The target is a GIY-YIG nuclease family protein from Austwickia.

Target sequence: MTGHVGEHPYRGFTPRAGIYSITCQRTGKTYVGCTDHLVGAMNGHRFKLANGMHPNRVMQADYDAYGDTAFDYSIHDEIAAEEYADTSIADLDALRDLWVDQLGLDEGRTY

Starting minibinder sequence: MKNKKLKKQLKSKFEKYAKAGKFKKFYLLLKRFKKHFEKDADEDNPEERELLKLMNKMMKELKKAIKEQKKEKKKKKKKKKKK

This is the structural model for those sequences.
Amino acid sequence: MTGHVGEHPYRGFTPRAGIYSITCQRTGKTYVGCTDHLVGAMNGHRFKLANGMHPNRVMQADYDAYGDTAFDYSIHDEIAAEEYADTSIADLDALRDLWVDQLGLDEGRTY
Amino acid sequence: MKNKKLKKQLKSKFEKYAKAGKFKKFYLLLKRFKKHFEKDADEDNPEERELLKLMNKMMKELKKAIKEQKKEKKKKKKKKKKK
């Protein structure tokens, strides 16, 4: 795929959009997110949790108590760049809402 | 349960997208979601079968609406081009 870093157009490195989840296996609580950059979003969560900076206070508290190894990252839908061209953030959010219900998550089990 | 919530949400989202004329957008979203739903669905669960039937019906209706929307756009473009 990659021969030389500077030769590829931005389209060749376009991040993939999708729906992901992060579950604390000790508490059973799950965060469900949508994003136009799956790797970036999940790495952003890791960075914030590791540095005590996560805006979700309950999630940060669980990370502080149980550590990184308690957290399981999963991708539920990965949308290639060519399929994403007509998708808006509102469309991704609607898809995320469907996934929350498909995963059987009530308010007591979500971050 | 989750199936009742999901059915209600599907209907609500369908109405919202259809009212906005965003038929293709919801069709693609629903097609993606249905594919994943089928993978995990219990064939013996009547509520899951009902959800699949609902999604299939919605996709059929959306397909027709997309065709009509496309047909109207082509007519308008040909009119302007001839003018």

All structures and binding effects described here are computational predictions, not experimental measurements.

The first trial examines L10Y/Y17F/L29E. Binder L10 rests on target L98, binder Y17 hydrogen-bonds to target D91, and binder L29 lies against target D91, A94 and L95. Predicted binding is greatly diminished, and the starting design remains the parent sequence. No reliable pose emerges. A carboxylate beside target D91 is a plausible cause, though the changes are not separated.

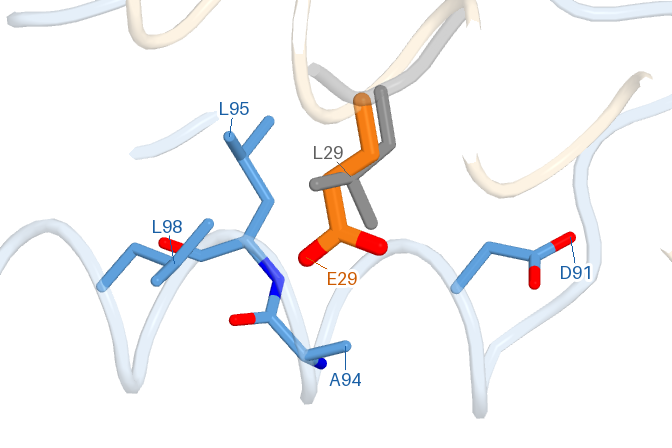
L29E laid onto the parent's pose, with the old side chain gray, the new one orange, and target D91, A94, L95 and L98 blue. Here and below, any dashes link polar atoms that lie close in one sampled model; only those that persist from model to model count as bonds in the text.

K13Y/K25V replaces lysines that form salt bridges with target D97 and D91, respectively. By the model's reckoning, the variant is a much weaker binder than the parent sequence. The binder shifts, its Y13 reaching target L98 and D101 while its L6 loses both. Removing two charge pairs may loosen the register of the helices.

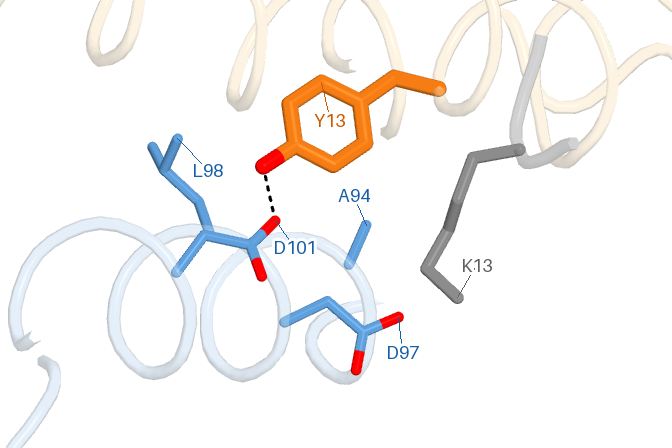
K13Y with target A94, D97, L98 and D101.

K24R/R32K alters a lysine with no lasting contact and an arginine that bridges target D77 and E83, bonds to the target E78 backbone and touches target I79. Carrying these changes, the binder is predicted to be severely impaired. Its placement becomes uncertain, perhaps because lysine cannot engage as many partners as a broad guanidinium group.

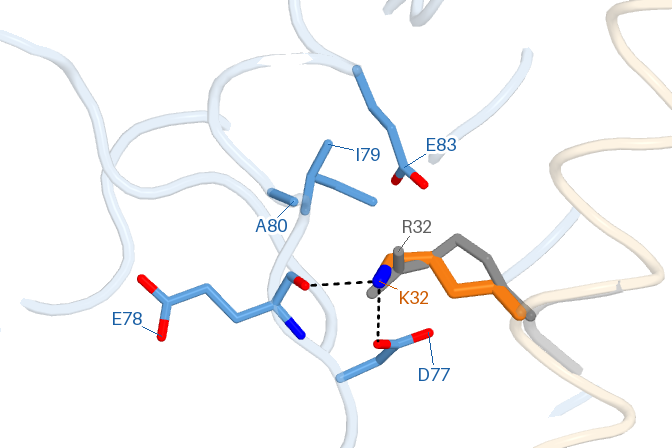
R32K with target D77, E78, I79 and E83.

L28K/A65G changes positions in the binder's second and third helices, neither in steady contact with the target. Affinity is estimated to be higher, and the variant becomes the parent sequence. Binder K28 forms a salt bridge with target loop residue D86, and binder K13 gains contact with target L98. Since binder G65 still has no partner, the new charge pair is the likelier explanation, though it is not tested alone.

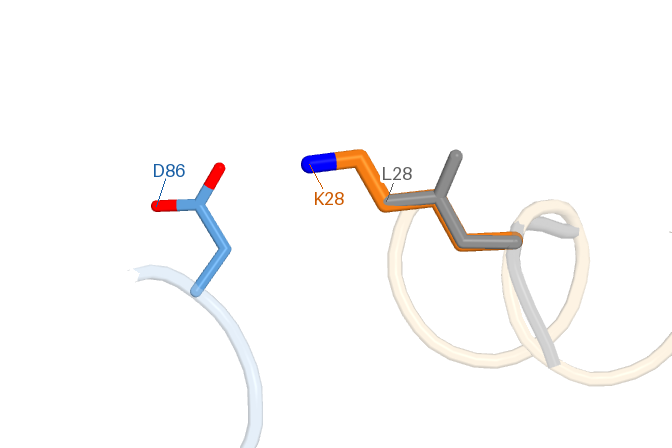
L28K with target D86.

In K13Y/Y17F/K22R, the first two old residues pair with target D97 and D91, while the third, in a loop, has no regular partner. Our model suggests that the combination strongly hinders recognition. Binder Y13 hydrogen-bonds to target D97 and binder R22 pairs with target D91, but binder F17 touches only target A94. The added salt bridge may be a poor substitute for the lost tyrosine hydroxyl.

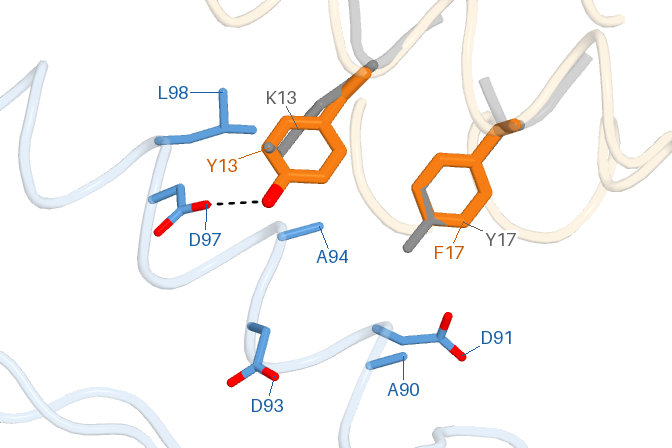
K13Y and Y17F with target D91, A94, D97 and L98.

Q9E/D40L replaces a first-helix glutamine, hydrogen-bonded to target D101 and the backbone of target D97 and L98, and an aspartate that grazes target Q102. The variant is predicted to bind worse. Binder L40 reaches target W99, but binder E9 sits near target D97 and D101, where repulsion probably outweighs the added packing.

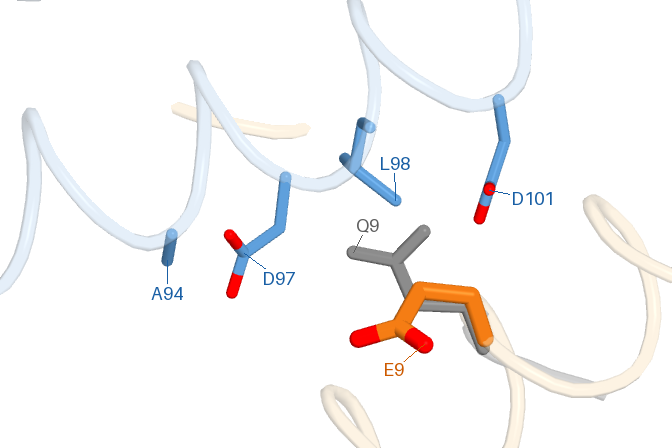
Q9E with target D97, L98 and D101.

Here K13Y/K83Q is examined, changing the lysine paired with target D97 and the unengaged C-terminal residue. Computed binding is essentially unaffected, and the parent sequence is retained. Binder Y13 still lies against target A94 and D97, with a hydrogen bond apparently standing in for the salt bridge. This suggests that the earlier losses involving K13Y depend on its companion changes or the surrounding sequence.

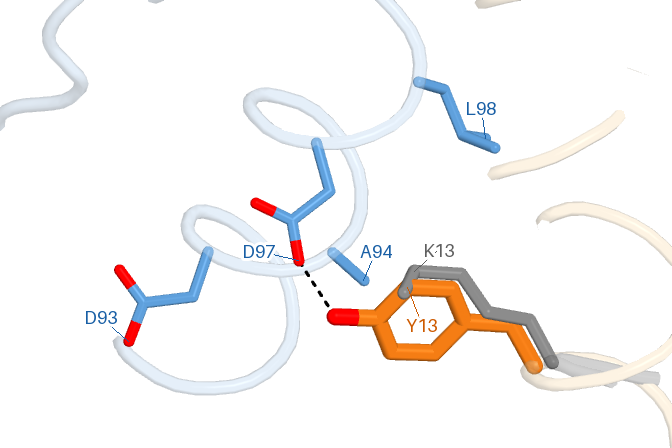
K13Y with target D93, A94, D97 and L98.

L6H/H36N alters a leucine lying on target L98 and D101, and a histidine that touches target W99 and hydrogen-bonds to target D77 and the target H76 backbone. The model rates this variant a far weaker binder. Binder N36 keeps the side-chain contacts but loses the backbone bond, binder H6 leaves target L98, and binder K2 releases target Q102 and G104. Lost nonpolar cover and lost hydrogen bonds may both contribute.

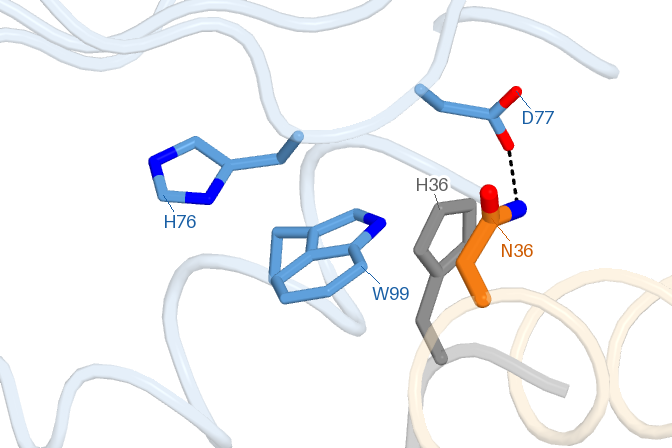
H36N with target H76, D77 and W99.

K5L/F33L/F37S changes a lysine touching target D101, a phenylalanine nestled among target L95, L98, W99 and Q102, and another resting on target Q102. With these changes, predicted binding is badly impaired. The model finds no dependable arrangement, possibly because two smaller side chains leave this largely nonpolar patch poorly covered.

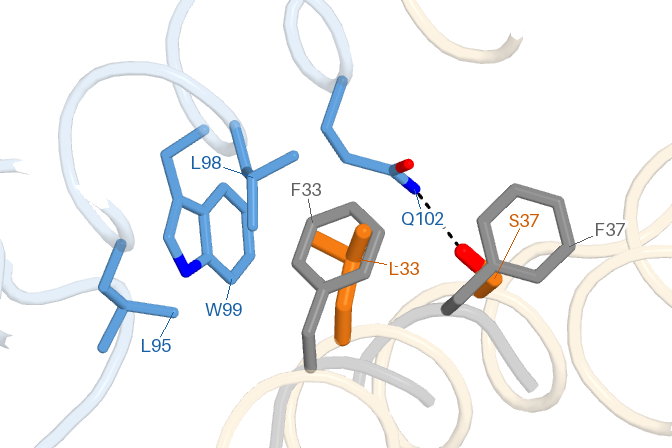
F33L and F37S with target L95, L98, W99 and Q102.

L6P/L29M/F33E replaces three nonpolar residues that together follow the target helix from D91 to Q102. Affinity is estimated to be far below that of the parent sequence. No convincing complex forms. Proline may disrupt the binder's first helix, and glutamate would be costly to bury among the target's leucines and tryptophan.

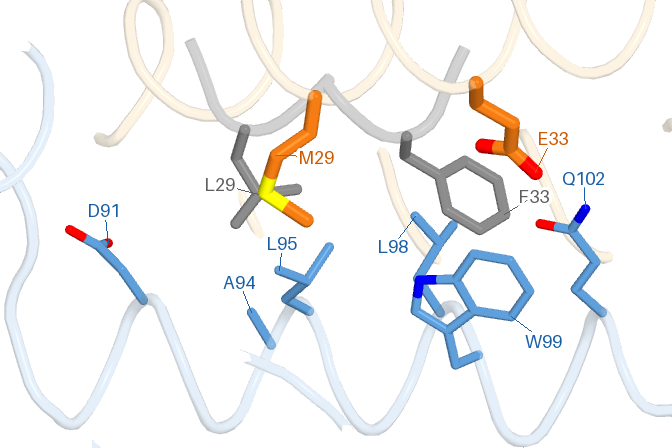
F33E and L29M with target D91, A94, L95, L98, W99 and Q102.

L6H/Q9K/F37S changes two first-helix residues that meet target L98 and D101, along with the ring beside target Q102. Our model suggests that recognition is greatly hindered. Binder H6 keeps only target D101, binder K9 finds no stable partner, and binder S37 still touches target Q102. Uncovering target L98 is a likely cost, and a positive charge near acids evidently does not guarantee a salt bridge.

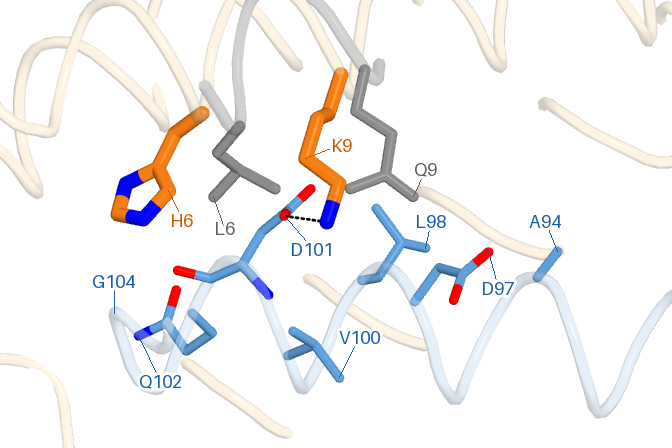
Q9K and L6H with target D97, L98, D101 and Q102.

F33M/H36Y alters two residues that both touch target W99, the first also meeting target L95 and L98 and the second target H76 and D77. The variant is expected to bind much worse. Most partners are kept, although the bond to the target H76 backbone disappears, binder L6 loses target L98, and binder L29 loses target A94. These differences do not fully explain so large a drop, and side-chain shape may matter.

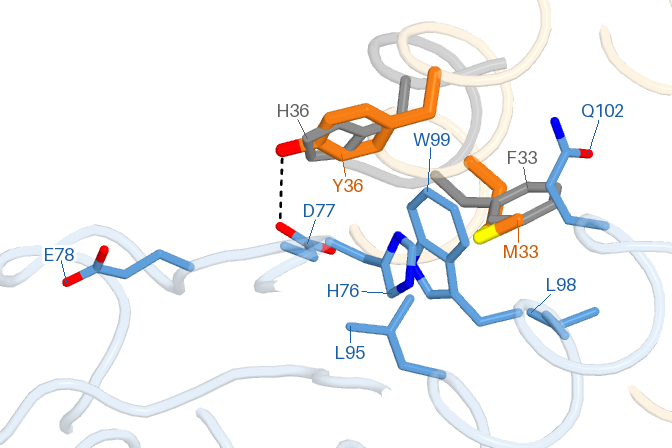
F33M and H36Y with target H76, D77, L95, L98 and W99.

L29Q/R32W/D40S replaces the leucine over target D91, A94 and L95, the arginine bridging target D77 and E83, and the aspartate skirting target Q102. Carrying all three, the binder is heavily impaired in the model. Its position is unresolved. Tryptophan cannot supply the salt bridges, and glutamine probably suits the nonpolar neighbours less well than leucine.

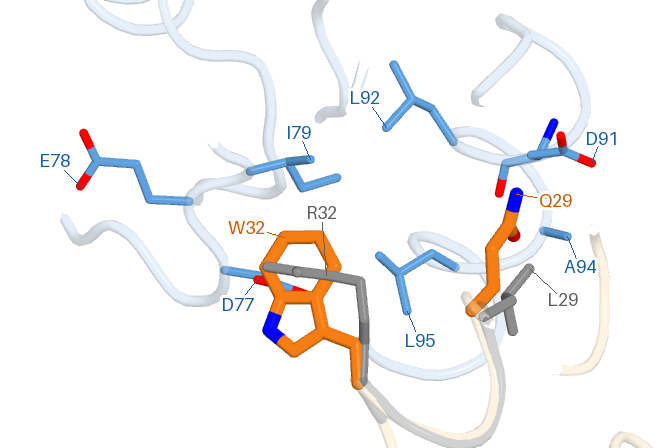
R32W and L29Q laid onto the parent's pose, with target D77, E78, I79, D91, A94 and L95.

K5R/F37Y changes residues resting on target D101 and Q102, respectively. Estimated affinity is close to that of the parent sequence, which is retained. Binder R5 hydrogen-bonds to the backbone of target L105, and binder Y37 preserves the ring contact. Binder Q9 loses its bonds to the target backbone, so gains and losses may cancel, or each may be minor.

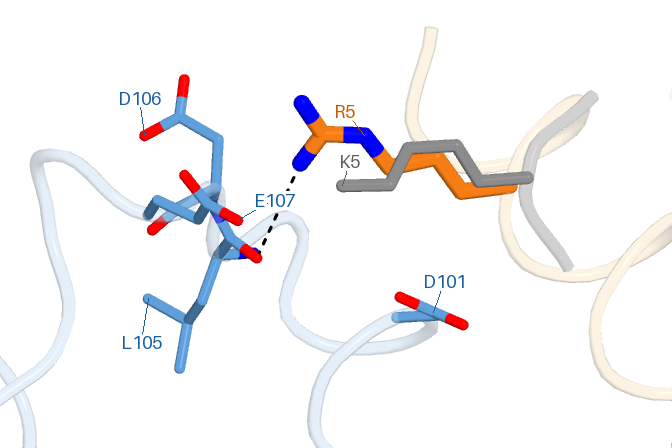
K5R with target D101, L105 and D106.

K5R/K28P/H36W alters the lysine on target D101, the lysine paired with target D86, and the histidine at target H76, D77 and W99. The model suggests a large loss of recognition. Binder R5 pairs with target D101 and D106, but binder P28 has no partner and binder W36 loses target D77. Those losses, perhaps with proline distorting the second helix, seem to outweigh the new salt bridges.

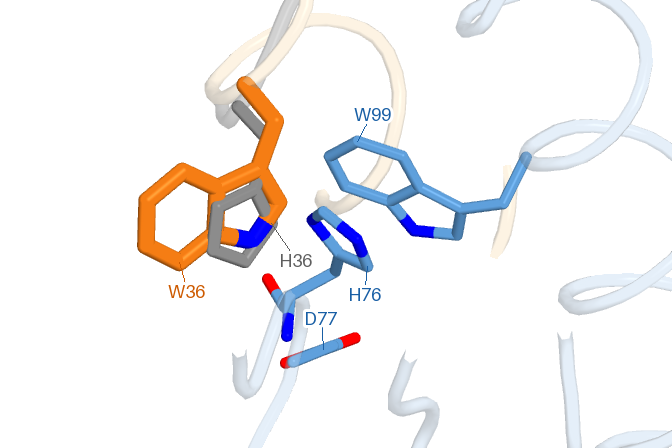
H36W with target H76, D77 and W99.

L29A/R32K shortens the leucine facing target D91, A94 and L95 and replaces the arginine spanning target D77 and E83. The variant is predicted to bind far worse. Like every variant tried at either position, it cannot be placed reliably. Reduced packing and a weakened polar network are both plausible causes.

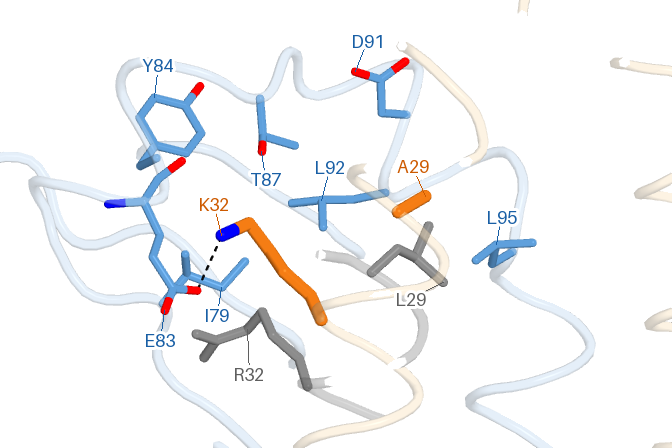
R32K and L29A with target I79, E83, D91 and L95.

Here K5R/Q9T/K25I is examined. Binder K5 touches target D101, binder Q9 bonds to target D97, L98 and D101, and binder K25 engages target D91 and the target D86 backbone. Predicted binding is enhanced, and the variant becomes the parent sequence. Binder R5 adds a bond to the target L105 backbone, while binder T9 keeps the packing and the bond to target D101. Binder I25 and Y17 lie against target D91, and binder K28 trades target D86 for the backbone of target E83. Closer packing may compensate for the lost salt bridges, but no single change can be credited.

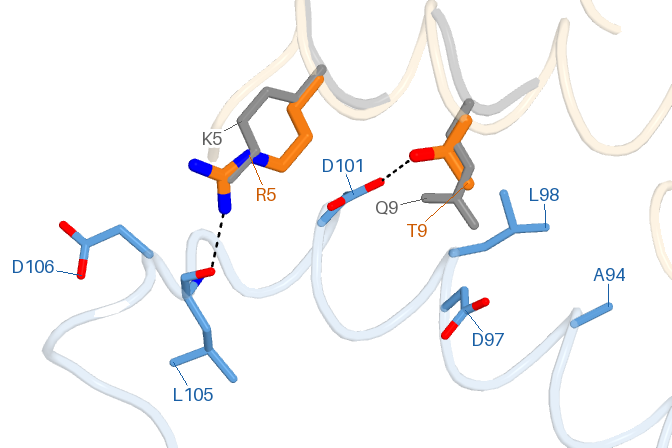
Q9T and K5R with target D97, L98, D101 and L105.

K2E/L6R/F33W changes a lysine brushing target D101 and G104, the leucine on target L98 and D101, and the phenylalanine among target L95, L98, W99 and Q102. By the model's reckoning, this is a much weaker binder than the parent sequence. Binder R6 leaves target L98 and bonds to target Q102, binder W33 keeps the same neighbours, and binder I25 loses target D91. The missing leucine contact and a bulkier ring may both spoil the fit.

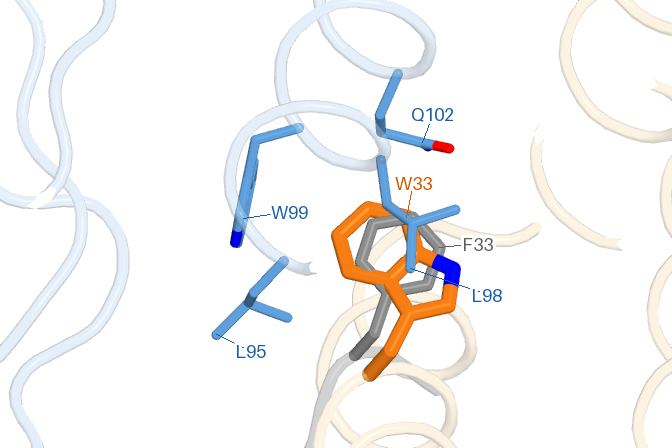
F33W with target L95, L98, W99 and Q102.

The best design carries K5R/Q9T/K25I/L28K/A65G. It has a confidently modelled interface and is predicted to bind far better than the starting design.

Final sequence: MKNKRLKKTLKSKFEKYAKAGKFKIFYKLLKRFKKHFEKDADEDNPEERELLKLMNKMMKELKKGIKEQKKEKKKKKKKKKKK

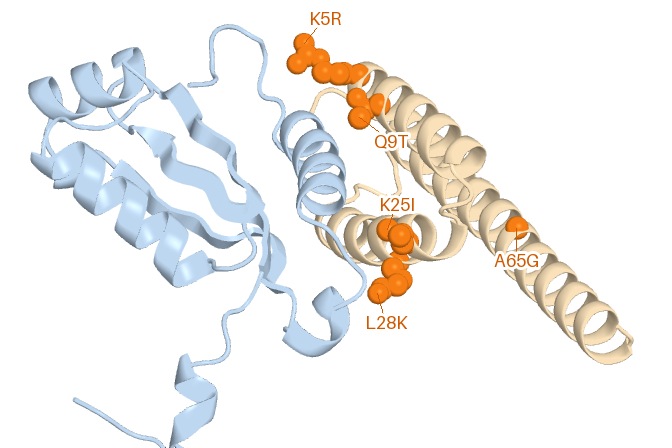
The final complex, with the target pale blue, the binder pale orange and the side chains that differ from the start as orange spheres.

The predictions favor a binder that covers the nonpolar patch at target L95, L98 and W99 and offers polar partners to the surrounding acids. On the binder, that means leucines at 6, 10 and 29, phenylalanine at 33, and an aromatic ring at 37. Around this core, binder R32 bridges target D77 and E83, binder H36 bonds to target D77, and binder Y17 offers a hydroxyl to target D91. These preferences are inferred from combined changes.

Other binder positions allow more freedom. Lysine or tyrosine at 13 can serve target D97, and the favored combinations include arginine at 5, threonine at 9, isoleucine at 25 and lysine at 28. The predictions disfavor variants with acidic side chains at binder positions 9, 29 or 33, polar replacements for binder L6, or proline in either contacting helix. Even conservative substitutions at binder positions 17, 32 and 33 appear only in variants predicted to bind much worse.